Scientist: An isoleucine on one strand of this site offers a binder both its backbone and its hydrophobic side chain. The target is ribosomal-protein-alanine N-acetyltransferase from Emcibacter, possibly a single domain of it: MTGKDLSFHVCGVETASLLAELHGLGFEHTPERAWSIEEFNTLLAMPGVFGLVAMLGDDPAGFLLVRQVVDEAEILTITVRPDYRRQGLAGRLLGQLKAMLRDGGKTEKLFLEVREDNKAARALYTRQGFEKIGLRENYYSGQNGGALDAILMACTLS

The starting design, a 74-residue minibinder, is: SPMSPRARKAVEEFIEDFRKKGLVDVKKLEEIVKDLSDEEREAFIEEMQRWFEENGLNEAKFALVVRVVRSRGR

Predicted complex (target, then binder):
């Protein structure tokens, strides 16, 4: 959608249906399960949870969900619609989130977890200033019965 | 004030694992601290803070240690 204006919108529980739809589209051919509307309703009702939606004109293109508690924040999920991939939108979402958290003055560290076999996401996060800090052994199930680690990454927002 | 023998052993076990991996192994850390009392977990955190600071170690890794040790864990 070349030529449409990119904008970002903070969202809450009122958007649970939209976020579930975007999540379903984003995870449609992946080993990870798409989250339901009910799961988004539950998460968005929790203290400190909000969404950030990337819009191209009137078209929602992707989002992230984040939880902020005290001086830390954690990205719970992030995805871009397949039609809008390879345009740097995930990086733009992360950049916007970091700018917002810095302007808020409270958040010192931003965390996320990623499957060890998701090389593209890990490379993106490294370019965005995240570093590997920990792991959870055998956290994800593989389709062939194997187990995969979750890689924990963090970015300092000082 | 003085750290209990259990908390001291937990500190030594974590340091050994961290030196080997360079990362916080969450499952291992949960196992290391699972039998510690709340007071022992706080003493563990205080010692880890000193150790990380004295060795110039990554603050985000220390923050992860604190998150794990203060959680109930499984």
């Amino acid at each position: 959608m070349t030529g449409k204006d990119l904008s970002f919108h903070v969202c809450g529980v009122e958007t649970a249906s939209l976020l579930a739809e975007l999540h379903g589209l984003g995870f449609e051919h992946t080993p990870e399960r798409a989250w339901s509307i009910e799961e988004f309703n539950t998460l968005l009702a929790m203290p400190g949870v909000f969404g950030l939606v990337a819009m191209l004109g009137d078209d929602p293109a992707g989002f992230l969900l984040v939880r902020q508690v005290v001086d830390e924040a954690e990205i719970l999920t992030i995805t871009v619609r397949p039609d809008y991939r390879r345009q740097g939108l995930a990086g733009r979402l992360l950049g916007q989130l970091k700018a917002m958290l810095r302007d808020g003055g409270k958040t010192e560290k931003l965390f996320l977890e990623v499957r060890e076999d998701n090389k593209a996401a890990r490379a993106l996060y490294t370019r965005q200033g995240f570093e590997k800090i920990g792991l959870r052994e055998n956290y994800y199930s593989g389709q062939n019965g194997g187990a995969l680690d979750a890689i924990l990454m963090a970015c300092t927002l000082s | 004030s003085p750290m209990s023998p259990r908390a001291r052993k937990a500190v030594e076990e974590f340091i050994e694992d961290f030196r080997k991996k360079g990362l916080v192994d969450v499952k291992k850390l949960e196992e290391i601290v699972k039998d510690l009392s709340d007071e022992e977990r706080e003493a563990f955190i205080e010692e880890m803070q000193r150790w990380f600071e004295e060795n110039g170690l990554n603050e985000a890794k220390f923050a992860l240690v604190v998150r794990v040790v203060r959680s109930r864990g499984r």

How do they meet?

Colleague: Every structure and binding outcome here is a computational prediction, not a measurement. That isoleucine is target Ile133. Binder Val24 and Val26 form backbone hydrogen bonds along its strand, while the binder's fourth helix lies across the neighboring strands.

Scientist: Take the binder mutations p.Leu23Gln/p.Arg67Glu. Leu23 rests on target Lys132 and Ile133, while Arg67 touches target Phe111 and forms salt bridges with target Glu72 and Glu74.

Colleague: Predicted binding is far weaker than for the starting design, and no reliable pose emerges. A glutamate facing two glutamates probably repels, though losing the leucine may also matter.

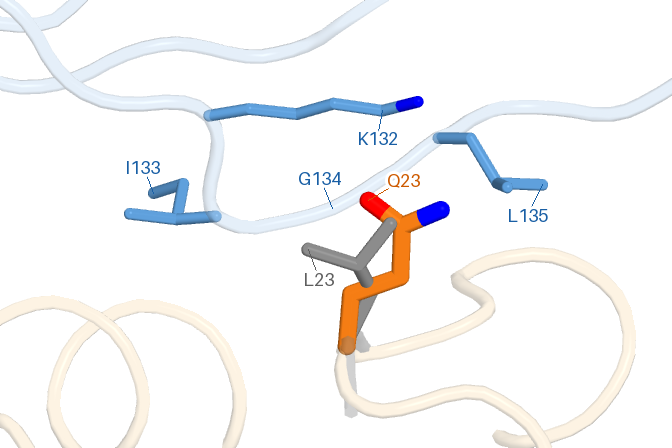
Mutation p.Leu23Gln overlaid on the earlier pose, with the old side chain gray, the new one orange, and target Lys132 through Leu135 blue. Throughout, dashed lines are the polar contacts of just the one model drawn; the text follows the consensus of the predictions, so the two can differ.

Scientist: What about p.Ala60Ser/p.Leu64Ile, in the fourth helix? Ala60 contacts target Lys109, and Leu64 contacts target Ile133 and Leu152.

Colleague: The modelled interface deteriorates sharply, leaving the binder's placement uncertain. Both replacements favor helices less than the originals, which could unsettle this face.

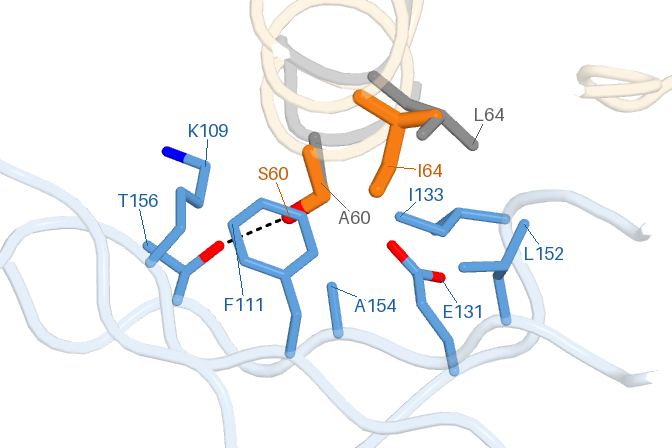
Mutations p.Ala60Ser/p.Leu64Ile with target Lys109, Ile133 and Leu152.

Scientist: And p.Asp25Leu/p.Ala60Leu? Besides Ala60, this changes loop residue Asp25, which lies against target Leu135 and the like-charged Glu137.

Colleague: It scores far below the starting design, without a trustworthy pose. Removing a possible repulsion isn't enough, and this pair alone can't show which leucine is responsible.

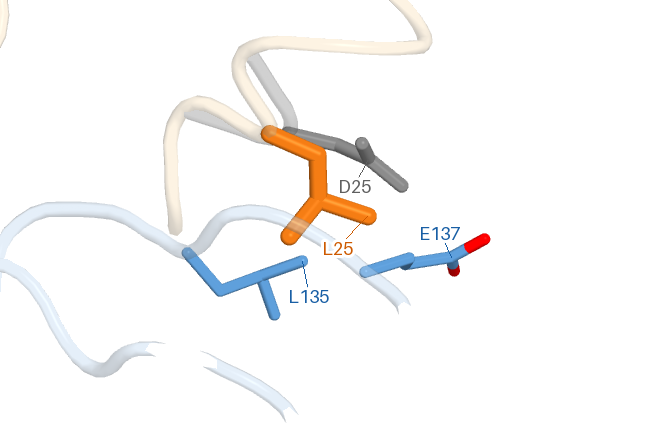
Mutation p.Asp25Leu overlaid near target Leu135 and Glu137.

Scientist: Consider p.Val26Asp/p.Lys61Tyr. Val26, in the second helix, bonds to target Leu135's backbone and touches target Arg136. Lys61, in the fourth, leans on target Ile133.

Colleague: That is expected to reduce affinity greatly. No convincing complex forms, perhaps because a charge replaces a nonpolar contact or the ring fits poorly.

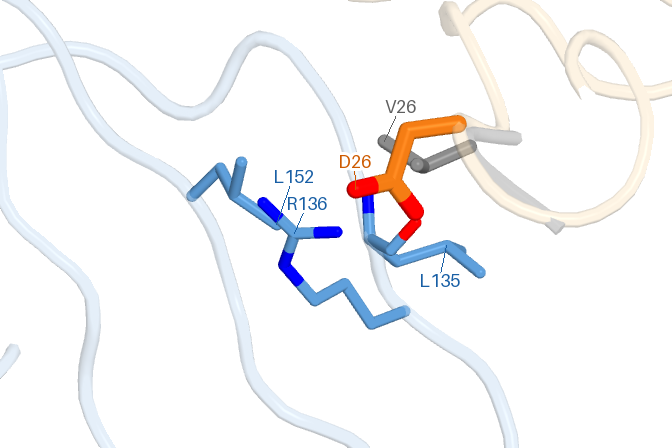
Mutation p.Val26Asp overlaid near target Leu135, Arg136 and Leu152.

Scientist: How does p.Ala60Asn/p.Arg67Lys fare, changing the contacts with target Lys109 and the target's glutamate pair?

Colleague: It is predicted to be strongly deleterious, with no dependable pose. Lysine keeps the charge but may not bridge both carboxylates as arginine does. The asparagine could also contribute.

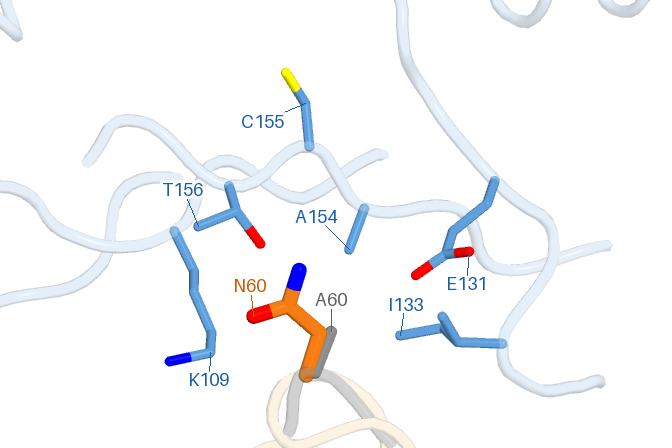
Mutation p.Ala60Asn overlaid near target Lys109, Glu131 and Ala154.

Scientist: What of p.Met3Leu/p.Ile32Phe? Neither Met3, in a loop, nor Ile32, in the second helix, consistently touches the target.

Colleague: This scores above the starting design and becomes the working design. The new residues make no steady target contact either, so the contacts don't explain the gain.

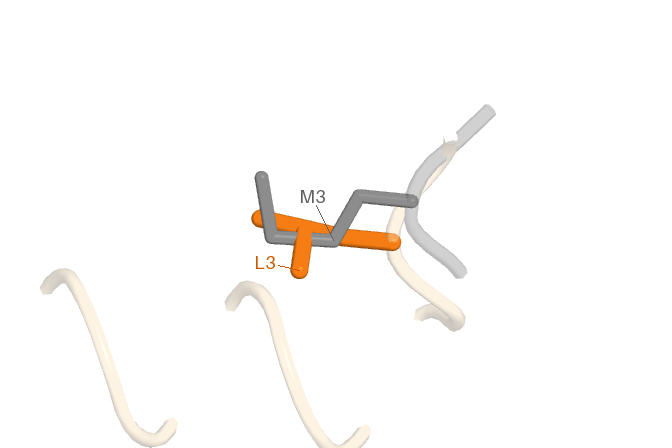
Mutation p.Met3Leu, with no target residue near enough to draw.

Scientist: On that background, take p.Lys27Arg/p.Ala60Leu. Lys27, in the second helix, rests against target Glu137, and Ala60 against target Lys109.

Colleague: Predicted binding is much stronger, and both mutations join the working design. Arg27 hydrogen-bonds to target Glu137's backbone. Leu60 reaches target Lys109, Glu131, Ala154 and Cys155, plausibly filling space that alanine leaves empty. Binder Arg67 also recovers its initial contact with target Phe111. Neither mutation can take sole credit, but since Leu60 is accommodated here, suspicion for the earlier loss shifts toward p.Asp25Leu.

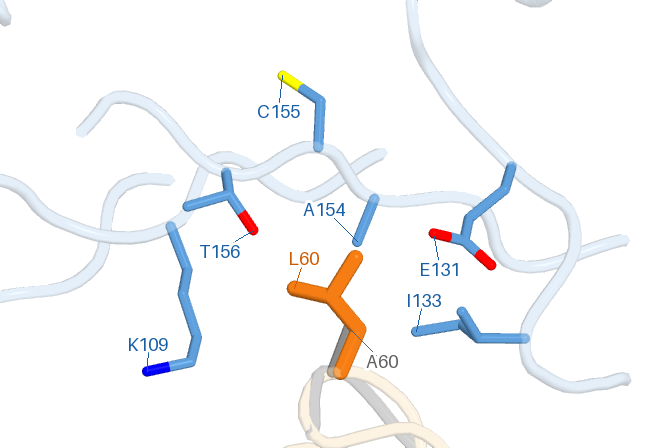
Mutation p.Ala60Leu with target Lys109, Glu131, Ala154 and Cys155.

Scientist: Then p.Glu30Asn/p.Glu59Gln? Glu30, in the second helix, only grazes target Arg136, as Glu59, in the fourth, does target Lys109.

Colleague: It scores far below the working design and has no settled pose. Such faint contacts hardly explain that, though removing negative charges near positive target residues might.

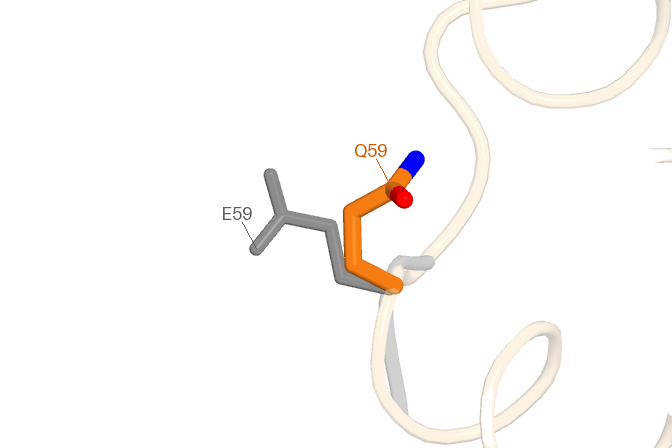
Mutation p.Glu59Gln overlaid on the earlier pose, with no target residue near enough to draw.

Scientist: And p.Glu30Val/p.Glu59Asp, at those same peripheral positions?

Colleague: That is predicted to be roughly neutral, so the working design stands. Val30 has no lasting target contact, while Asp59 still brushes target Lys109. Glu30 seems dispensable, at least while binder position 59 stays acidic.

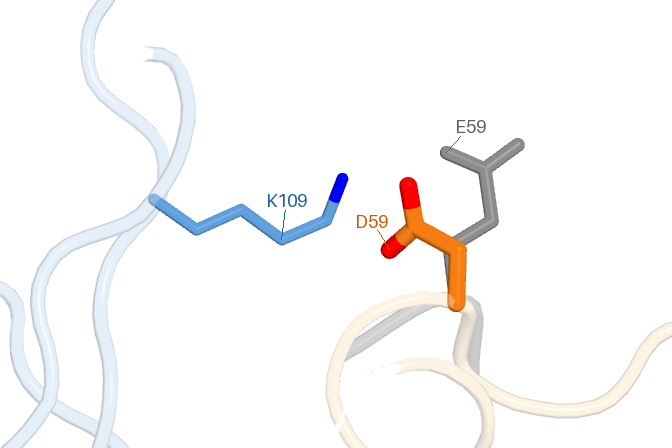
Mutation p.Glu59Asp with target Lys109.

Scientist: What happens with p.Glu30Gln/p.Arg67Gln? Glu30 skims target Arg136, and Arg67 pairs with target Glu72 and Glu74.

Colleague: The modelled interface deteriorates greatly, and the pose becomes unreliable. Since binder position 30 can accept valine, the lost salt bridges are the likelier cause.

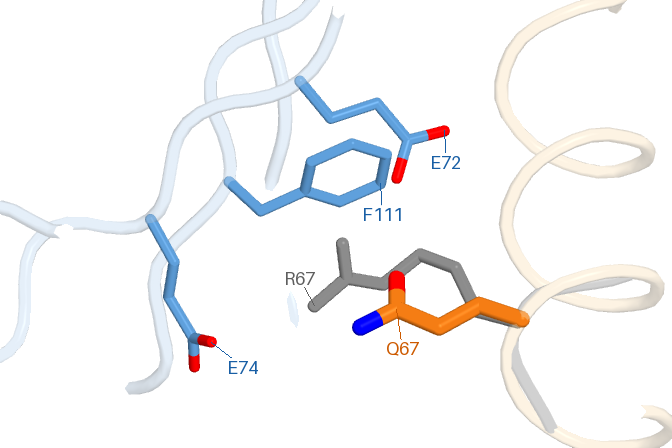
Mutation p.Arg67Gln overlaid near target Glu72, Glu74 and Phe111.

Scientist: Consider p.Val26Asp/p.Lys61Phe. Val26 now touches target Leu152 as well as Arg136, and Lys61 still meets target Ile133.

Colleague: Predicted binding is much weaker. Yet Asp26 keeps the backbone bond and packing and adds a salt bridge to target Arg136, while Phe61 touches target Ile133. Binder Leu64 gains contact with target Phe111, but binder Arg67 loses its packing against target Glu72, and binder Arg27 approaches the like-charged target Arg136. Those costs, or stripping water from the aspartate, may outweigh the new bridge, though Phe61 could share the blame.

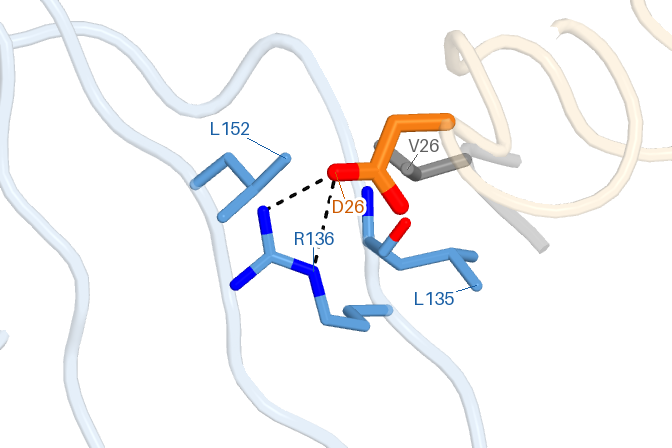
Mutation p.Val26Asp with target Leu135, Arg136 and Leu152.

Scientist: Suppose the same two contacts change through p.Val26Tyr/p.Lys61Arg?

Colleague: The pair is predicted to be highly deleterious, with no clear placement. Tyrosine may be too bulky beside the paired backbones, but its effect isn't separated from the arginine's.

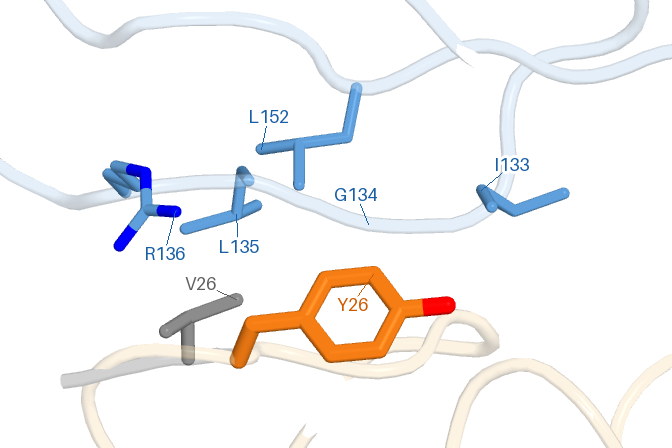
Mutation p.Val26Tyr overlaid near target Leu135, Arg136 and Leu152.

Scientist: How about p.Glu30Tyr/p.Leu60Tyr? Glu30 scarcely reaches target Arg136, while Leu60 nestles among target Lys109, Glu131, Ala154 and Cys155.

Colleague: This is expected to reduce affinity sharply, and the pose is uncertain. A space that suits leucine may not admit a long, rigid ring, although Tyr30 could also interfere.

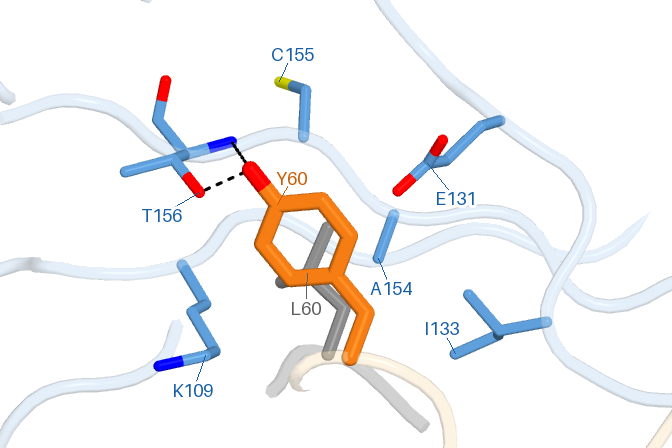
Mutation p.Leu60Tyr with target Lys109, Glu131, Ala154 and Cys155.

Scientist: Take p.Lys61Ala/p.Arg67Leu, replacing the residues on target Ile133 and at the target's glutamate pair.

Colleague: It scores far below the working design, with no credible complex. Leucine cannot form salt bridges and alanine offers little packing, so both changes may hurt.

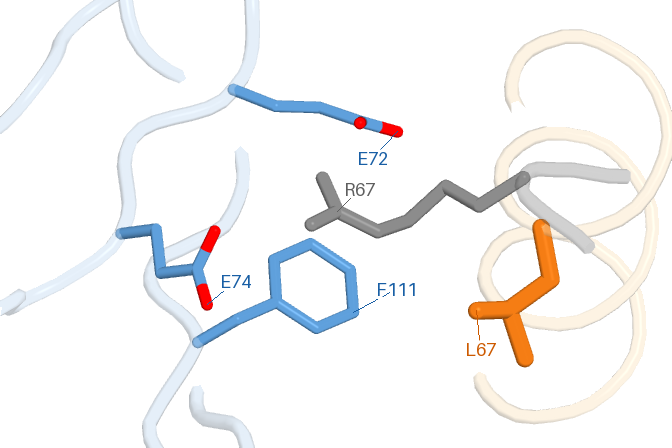
Mutation p.Arg67Leu overlaid near target Glu72, Glu74 and Phe111.

Scientist: And p.Leu23Met/p.Ala63Gln? Loop residue Leu23 covers target Lys132 and Ile133, and Ala63, in the fourth helix, meets target Lys109.

Colleague: Predicted binding is far weaker, and no pose is well supported. Flexible methionine might pack less snugly, or glutamine might crowd the helix's approach.

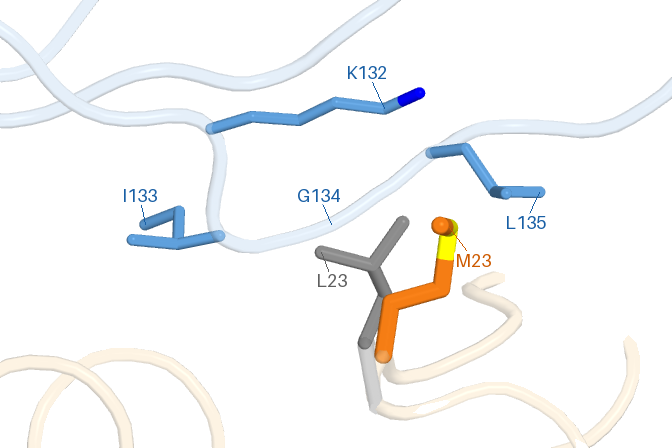
Mutation p.Leu23Met overlaid near target Lys132 and Ile133.

Scientist: What does p.Arg27Trp/p.Ala63Val do? Arg27 bonds to target Glu137's backbone, and Ala63 sits against target Lys109.

Colleague: It is predicted to be strongly deleterious. Trp27 nevertheless keeps that hydrogen bond and touches target Arg136, Glu137 and Tyr139, while Val63 still meets target Lys109. The contacts don't account for the loss, so touching more residues is no guarantee of improvement.

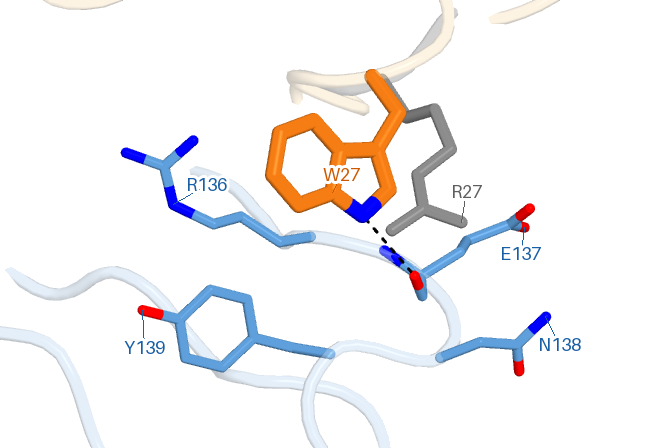
Mutation p.Arg27Trp with target Arg136 through Tyr139.

Scientist: What about p.Val24Glu/p.Arg27Gln? Loop residue Val24 pairs with the backbone of target Ile133 and Leu135, and Arg27 with that of target Glu137.

Colleague: The modelled interface deteriorates severely, leaving no reliable pose. Glutamate favors an extended backbone less than valine does, which may disturb the pairing, and glutamine may fall short of arginine's reach.

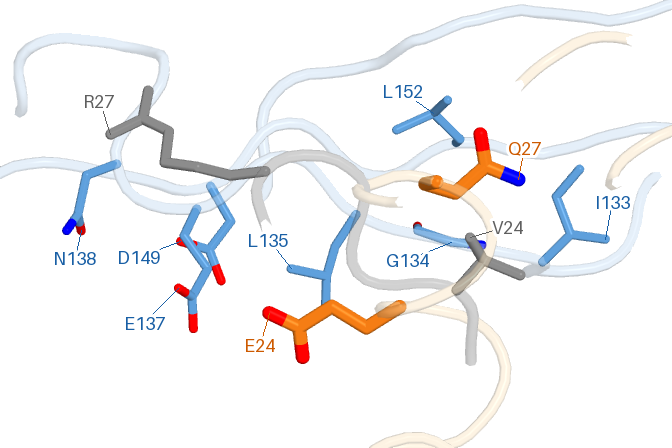
Mutations p.Val24Glu/p.Arg27Gln overlaid near target Ile133, Leu135 and Glu137.

Scientist: Which design is best overall?

Colleague: The one carrying p.Met3Leu/p.Lys27Arg/p.Ile32Phe/p.Ala60Leu. It scores far above the start, with a confidently predicted interface that also includes a salt bridge from binder Lys21 to target Glu137. Its sequence is: SPLSPRARKAVEEFIEDFRKKGLVDVRKLEEFVKDLSDEEREAFIEEMQRWFEENGLNELKFALVVRVVRSRGR

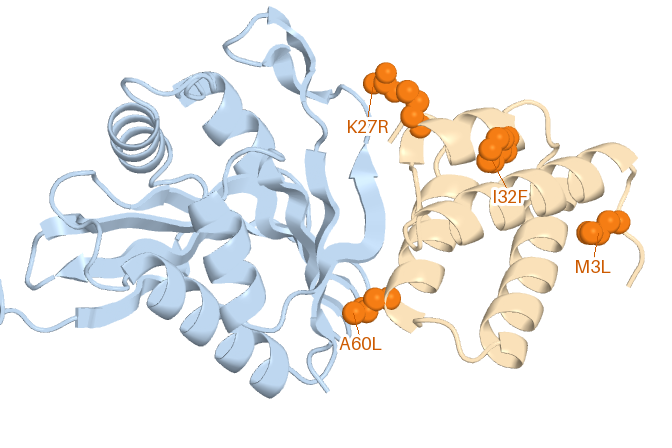
The whole final complex, with the target pale blue, the binder pale orange and the side chains that differ from the start as orange spheres.

Scientist: So what does this target want from a binder?

Colleague: The predictions favor backbone pairing with target Ile133 and Leu135 through compact, nonpolar Val24 and Val26, with binder Leu23, Lys61 and Leu64 gathered around that isoleucine. They favor leucine at binder position 60, reaching target Ala154 and Cys155, a small residue at 63, and arginine at 27 for the backbone of target Glu137. Binder Arg67 suits target Glu72 and Glu74, and every design replacing it, even with lysine, scores far lower.

They argue against a charge or ring at binder position 26, a polar residue or tyrosine at 60, leucine at 25, and removing the acids at 30 and 59 together. Because the mutations come in pairs, each preference for a single position remains an inference.